# Mutating a nanobody against a DUF433 domain-containing protein

Target, a DUF433 domain-containing protein: MKIQVKHPYITVKQGICGGRPVVKGTRIPVWAIIGYYKKLNYPIEEILKQLPELSPAQIYDAFSFYYDHQKEIEEEIELNSDEGHWKKQPLRDEN

Starting nanobody (VHH): QVQLQESGGGLVQPGGSLRLSCAASGTTFIILYMGWYRQAPGKERELVASISVEGKTKYAESVEGRFTISRDNVKNTLYLQMNSLKPEDTAMYYCRDYQLDSWGQGTQVTVSS

A model of the two together, with the target as the first chain:
């Protein structure tokens, strides 16, 4: 068996969440799942309760993906925080 | 899949108040970050207020002290209390779910004498 099965429940598709990693078959980004853990300090058991449409396999695969891509996912969490969205907004009209 | 529905807009006189609601449906999960945006005719959509799931709030300078954002995590509902309304607050108001990058359909607020 070759090392080609890395994250079977995670996919990246252009046009879905801006090409960000999502749980396959959903629009739920990996960064949002990890955000429950890092921002809200939810244990994985609580995250499963908050996202009942996702299986444990999908949730744990999202965490596995996170640990393989920590820098990228943490950057997404920051960009999608309150500070990130406020930084993107112009304070005045521009063309 | 998540659906967002705004309500509570309408016509109000200057100095009046309105309370906007945004109900999230189609899921039972908590949305991590939500916000209210507005778009006046001929202008770009602007972020007005944001709230994190733990209740941390931020406001555009033009509305600080007059608007209050809040959320009900059990109902997945976002609120915007707008007091001391001014004609320049006239706009279509939208709620946004940052997790799915989703927008509601909007609710019109018109402040006119």

The site combines a helical patch of the target, around A32, Y36 and L40, with nearby loops and the stretch from S81 to Q89. The nanobody's CDR1 lies along the helical patch, its CDR2 and framework surround target W86, and its CDR3 reaches target R27 and I28. Numbering runs sequentially along each chain and follows no antibody scheme.

All structures and outcomes here come from prediction, and no affinity has been measured. Each step makes one mutation in the nanobody and is compared with the best design so far.

## Step 1: E54Y

With E54Y, the modelled interface deteriorates. The original glutamate in CDR2 only grazes target K39 and L40, yet the tyrosine variant cannot be placed reliably on the target. Losing a negative charge near a lysine, or adding a bulky ring, may be responsible. E54 stays.

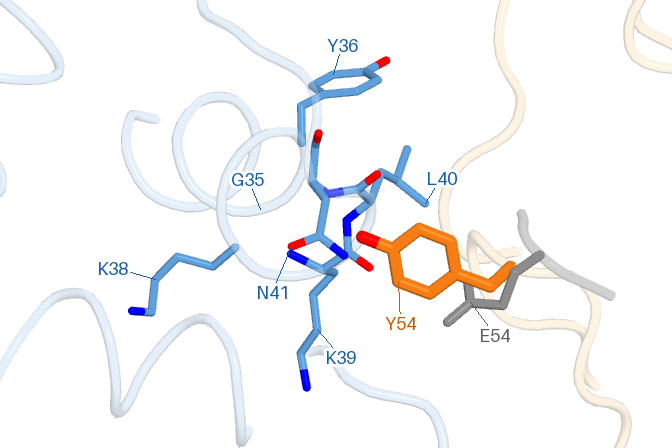
E54Y laid onto the earlier design's pose near target K39 and L40, with the old side chain in gray, the new one in orange and target residues in blue. Throughout, dashed lines are the polar contacts of just the one model drawn; the discussion ignores those that don't recur across predictions.

## Step 2: Q99A

Q99A comes out ahead in the prediction. The CDR3 glutamine rests against target A32, whereas the alanine meets target W31. Binder S50 gains a hydrogen bond to target D82, binder V53 reaches target K39, and the backbone of binder D101 bonds to target R27. The backbone bond from binder I30 to target Y36 is lost.

A methyl group probably suits this nonpolar spot better than a long polar side chain, letting the surrounding loops settle. Q99A is carried forward.

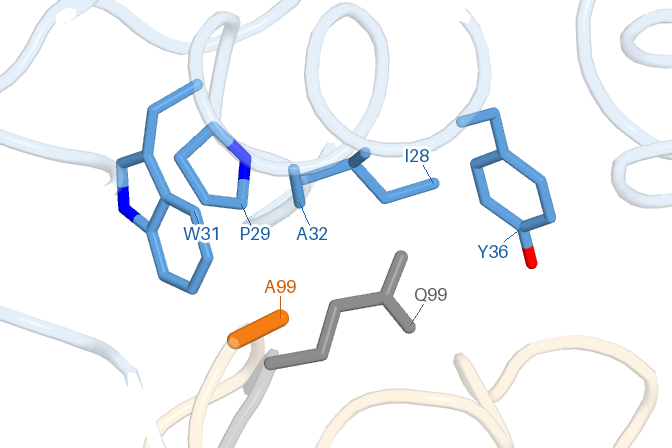
Q99A beside target P29, W31 and A32.

## Step 3: L100F

Predicted binding is reduced by L100F. Both side chains touch target I28, but the leucine's backbone hydrogen bond to target R27 is missing with phenylalanine. Binder F29 picks up target Y36 and Q50, while binder S50 and V53 let go of target D82 and K39, respectively. The larger ring may nudge CDR3 out of position, so L100 remains.

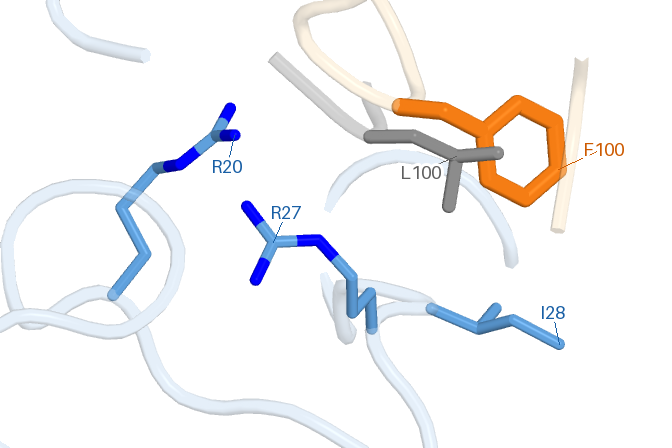
L100F with target R20, R27 and I28.

## Step 4: S50F

S50F scores below the best design so far. The serine, at the base of CDR2, hydrogen-bonds to target D82 and W86 and sits against the tryptophan. Phenylalanine cannot make those side-chain bonds and likely needs more room than is available. The model finds no convincing placement for the variant, and S50 is retained.

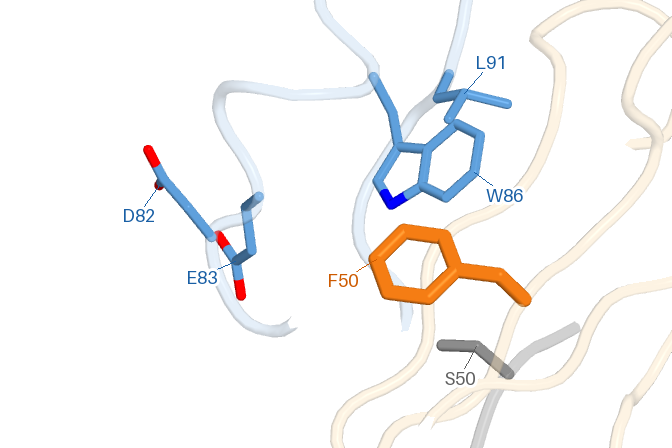
S50F near target D82, E83 and W86.

## Step 5: R96Y

The modelled interface improves with R96Y. At this position near the start of CDR3, both arginine and tyrosine only brush target H85, and the change elsewhere is that binder E54 comes to lie against target K39. These contacts do little to explain the gain, though removing a positive charge might help. R96Y joins Q99A in the best design so far.

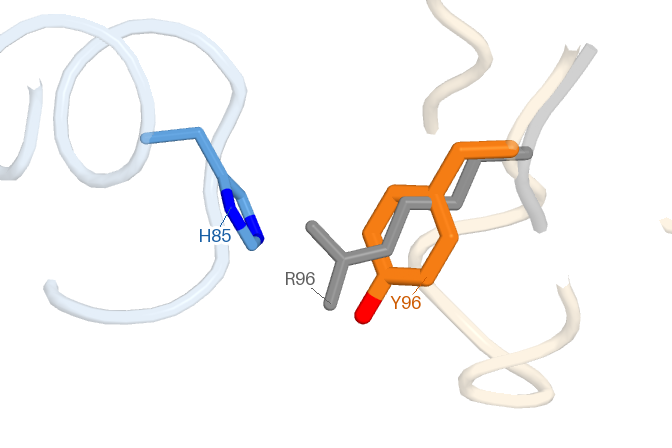
R96Y and target H85.

## Step 6: E54D

The E54D variant is expected to be a weaker binder. Where the glutamate leans on target K39, the aspartate forms a salt bridge with it. Binder L32 gains target L40, and binder Y33 gains target N80 and a hydrogen bond to the backbone of target D82. However, Y33 leaves target W31, and binder S50 loses its bond to target D82.

The shorter acid may reach the lysine only at some cost to its neighbours. Together with E54Y, this suggests that both length and charge matter here, and the glutamate is kept.

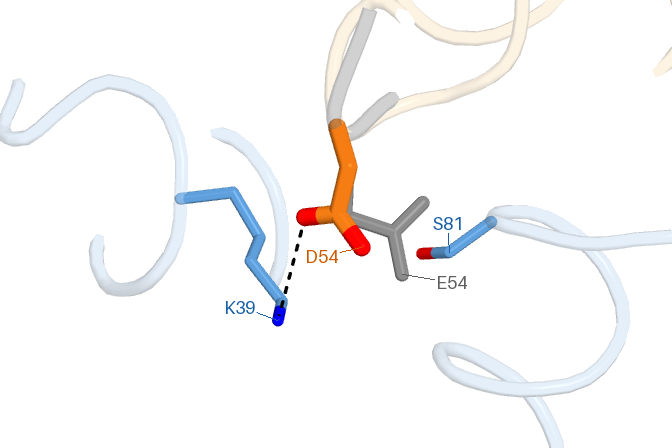
E54D near target K39 and S81, with the old binder laid onto the new pose.

## Step 7: S52L

S52L falls behind in the prediction. The CDR2 serine sits at the edge of contact with target D82, while leucine presses against it, and binder L32 gains target L40. The added contact may itself be the problem, since covering a carboxylate with hydrocarbon displaces water without supplying a hydrogen bond. The mutation is dropped.

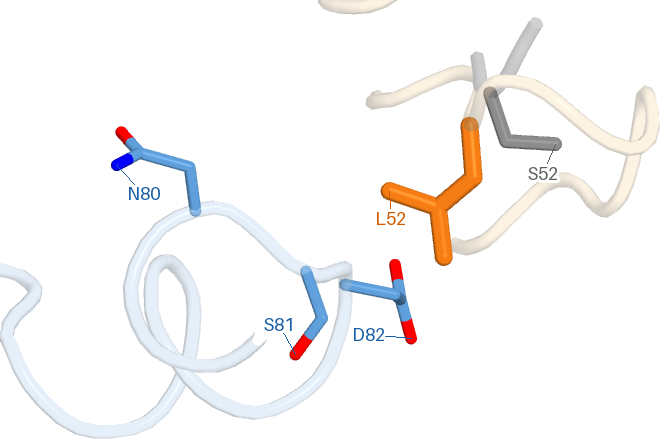
S52L beside target N80, S81 and D82.

## Step 8: L100I

Predicted binding is essentially unchanged by L100I. Like leucine, isoleucine lies against target R27 and I28 and keeps the backbone hydrogen bond to R27. Binder L32 gains target L40 and binder E54 forms a salt bridge with target K39, without a net benefit. The position seems to accept a leucine-sized aliphatic group more readily than a phenyl ring. The design continues with L100.

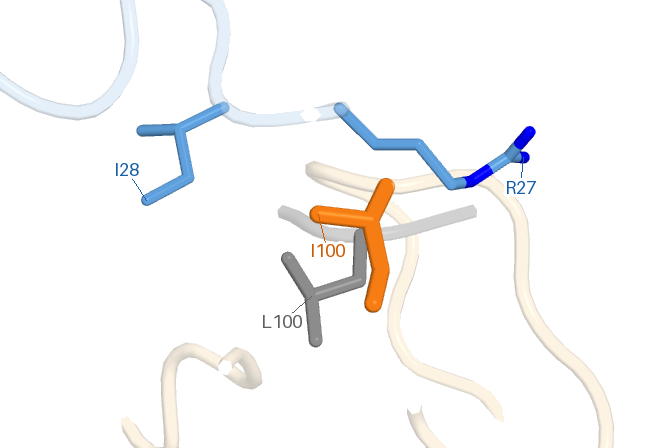
L100I with target R27 and I28.

## Step 9: K58Y

K58Y makes the modelled interface deteriorate. The CDR2 lysine lies against target W86, but the tyrosine finds no lasting partner and the nanobody sits differently. Framework residue L47 loses target H85 and W86, along with its backbone bond to target Q89. New contacts from binder L32, Y33 and E54 to target L40, N80 and K39, respectively, do not compensate.

A flexible, positively charged chain can drape over a tryptophan in a way that a rigid ring perhaps cannot. K58 stays.

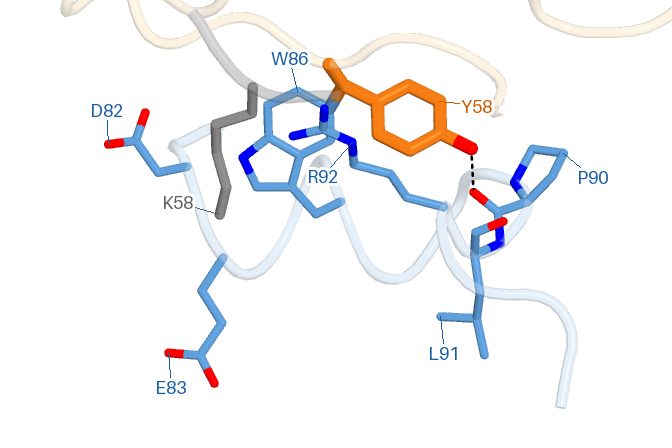
K58Y near target E83, W86 and P90.

## Step 10: E54Y

Made now alongside Q99A and R96Y, E54Y scores far below the best design so far. In this background the glutamate rests against target K39, and replacing it again leaves the complex without a dependable arrangement. The larger penalty may reflect the closer contact that E54 now has to lose. The mutation is set aside.

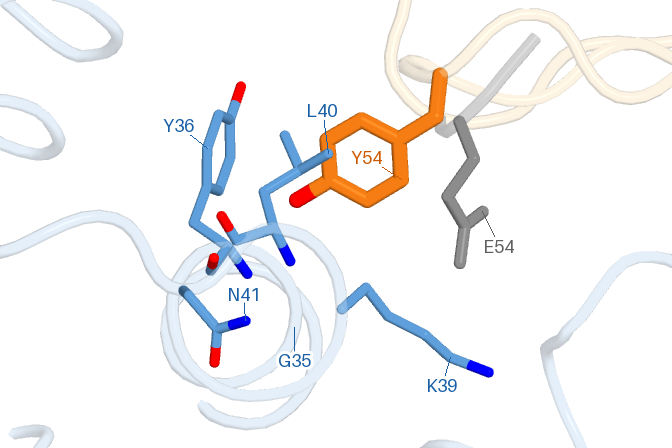
E54Y laid onto the earlier design's pose, near target Y36, K39 and L40.

## Step 11: T28S

T28S comes out behind in the prediction. The CDR1 threonine hardly reaches target E53, whereas serine bonds to it through both side chain and backbone, and also to the backbone of target Q50. Binder T27 gains a hydrogen bond to target E53, and binder I31 engages target Y36.

Across the interface, binder S50 loses its bond to target D82 and binder E54 leaves target K39. Tightening the CDR1 edge may therefore come at the expense of CDR2. T28 is retained.

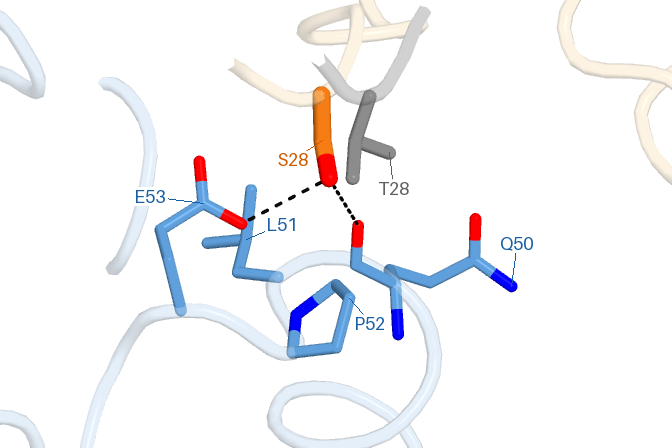
T28S beside target Q50, L51, P52 and E53.

## Step 12: D101S

With D101S, predicted binding is reduced. The CDR3 aspartate has only glancing contact with target C17, R20 and R27. Serine makes a hydrogen bond to R20, but the bond from binder S50 to target D82 disappears. An acid can attract nearby arginines without touching them closely, which may be worth more than the neutral bond. D101 remains.

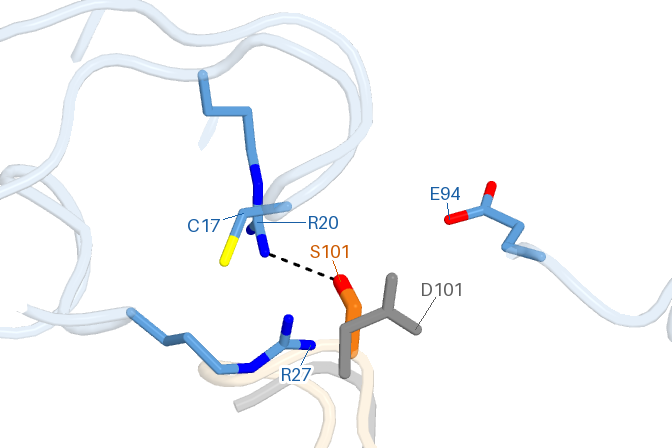
D101S near target C17, R20 and R27.

## Step 13: L32Y

The L32Y variant is expected to be a much weaker binder. The CDR1 leucine sits against Y36 on the target's helical patch, and with tyrosine the model settles on no credible complex. A longer, rigid side chain with a polar tip probably does not fit against this helix. The leucine is kept.

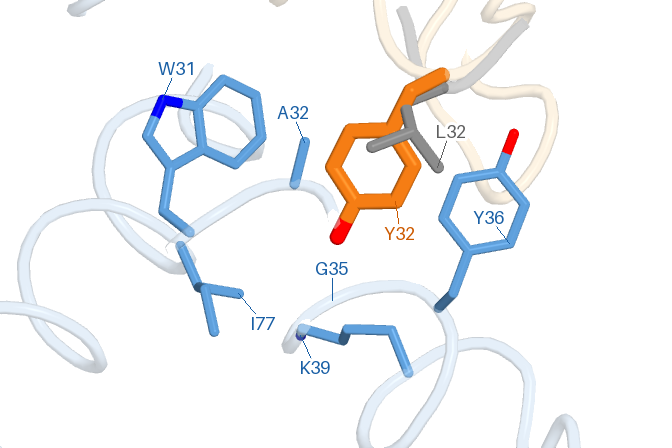
L32Y among target A32, G35, Y36 and K39.

## Step 14: D101G

The modelled interface deteriorates sharply with D101G. Although the aspartate is only loosely associated with target C17, R20 and R27, the glycine variant has no trustworthy docking position. Like serine, glycine removes the charge facing the arginines. It may also make CDR3 too flexible, which would account for the greater loss. The aspartate stays.

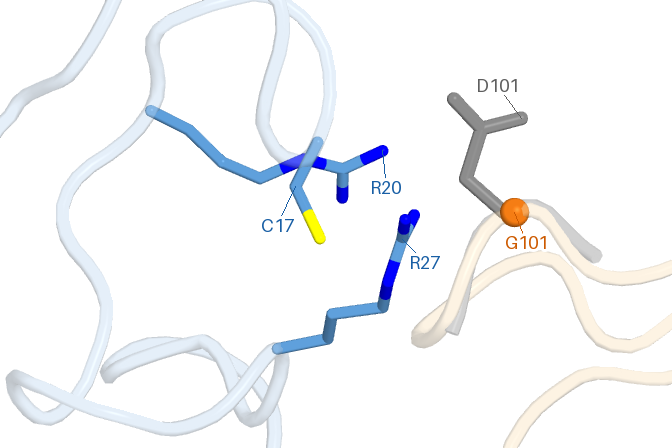
D101G with target C17, R20 and R27.

## Step 15: Y33F

Y33F scores below the best design so far. The CDR1 tyrosine touches target W31 and S81, while phenylalanine lies against target D82 and H85 instead. Binder L32 gains target W31, but binder L47 leaves target Q89, binder V53 leaves target K39, and binder S50 no longer bonds to target D82. A ring without any polar group seems poorly matched to this largely polar surface, and the mutation is not kept.

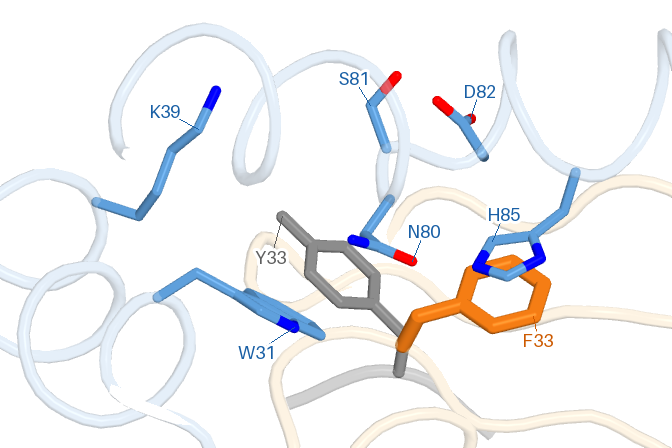
Y33F near target W31, S81, D82 and H85.

## Step 16: Y33H

Y33H comes out far ahead in the prediction. In place of the tyrosine's contacts with target W31 and S81, histidine nestles among target N80, H85 and K88, hydrogen-bonding to N80 and to the backbone of H85.

The nanobody also changes its seating. Binder I30 reaches target A32, framework Y37 meets target P90, and binder S50 bonds to target H85, while binder L47 gives up target H85 and Q89. A compact ring that can donate and accept hydrogen bonds plausibly fits here better than either tyrosine or phenylalanine. Y33H is carried forward.

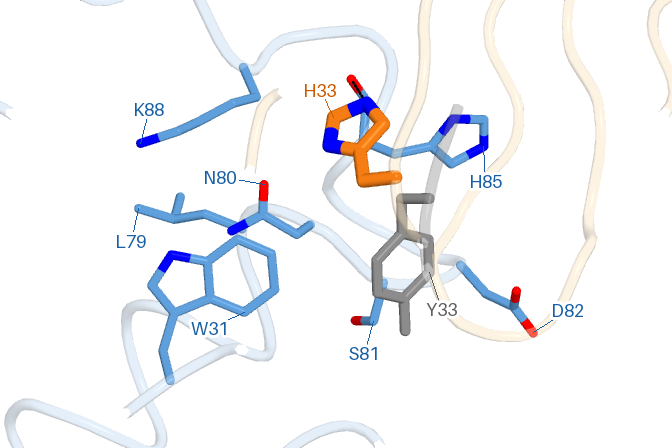
Y33H with target N80, S81, H85 and K88.

## The final design

The best design overall carries Y33H/R96Y/Q99A: QVQLQESGGGLVQPGGSLRLSCAASGTTFIILHMGWYRQAPGKERELVASISVEGKTKYAESVEGRFTISRDNVKNTLYLQMNSLKPEDTAMYYCYDYALDSWGQGTQVTVSS

It scores far above the starting nanobody, though its predicted interface is only moderately confident. In this model, binder Y96 lies against target P90 and bonds to the backbone of target L91. Binder E54 and D101 form salt bridges with target K39 and R27, respectively, although E54 also sits close to the like charge of target D82.

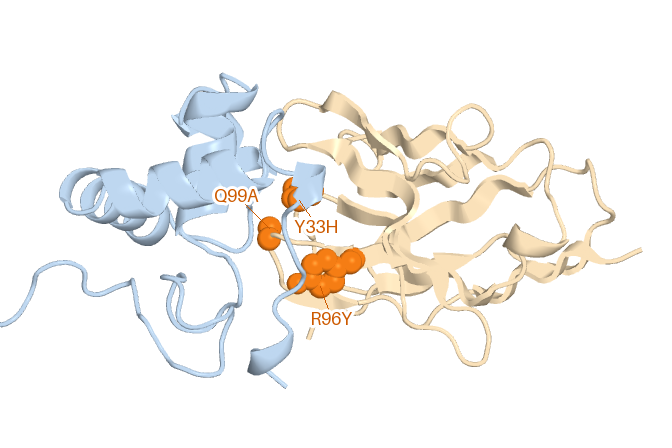
The whole final complex, with the target in pale blue, the nanobody in pale orange and the side chains that differ from the start as orange spheres.

## What this target wants from a binder

The predictions favor a compact, hydrogen-bonding histidine at binder position 33, facing target N80 and H85. Against the helical patch, they favor modest nonpolar side chains: leucine at binder position 32 by target Y36, and alanine at 99 by target W31. Leucine or isoleucine suits position 100, whose backbone bonds to target R27, and tyrosine is preferred to arginine at 96.

In CDR2, the models prefer serines at 50 and 52, near target D82, H85 and W86, and a lysine at 58 against W86. They also favor acids facing the target's basic residues, with glutamate at binder position 54 for K39 and aspartate at 101 for R27.

The predictions argue against aromatic replacements at binder positions 32, 50, 54, 58 and 100, leucine at 52, a wholly nonpolar ring at 33, and loss of the charge at 101. They also caution against judging a mutation by its local bonds alone, since E54D, T28S and D101S each add one or more polar interactions and still come out behind.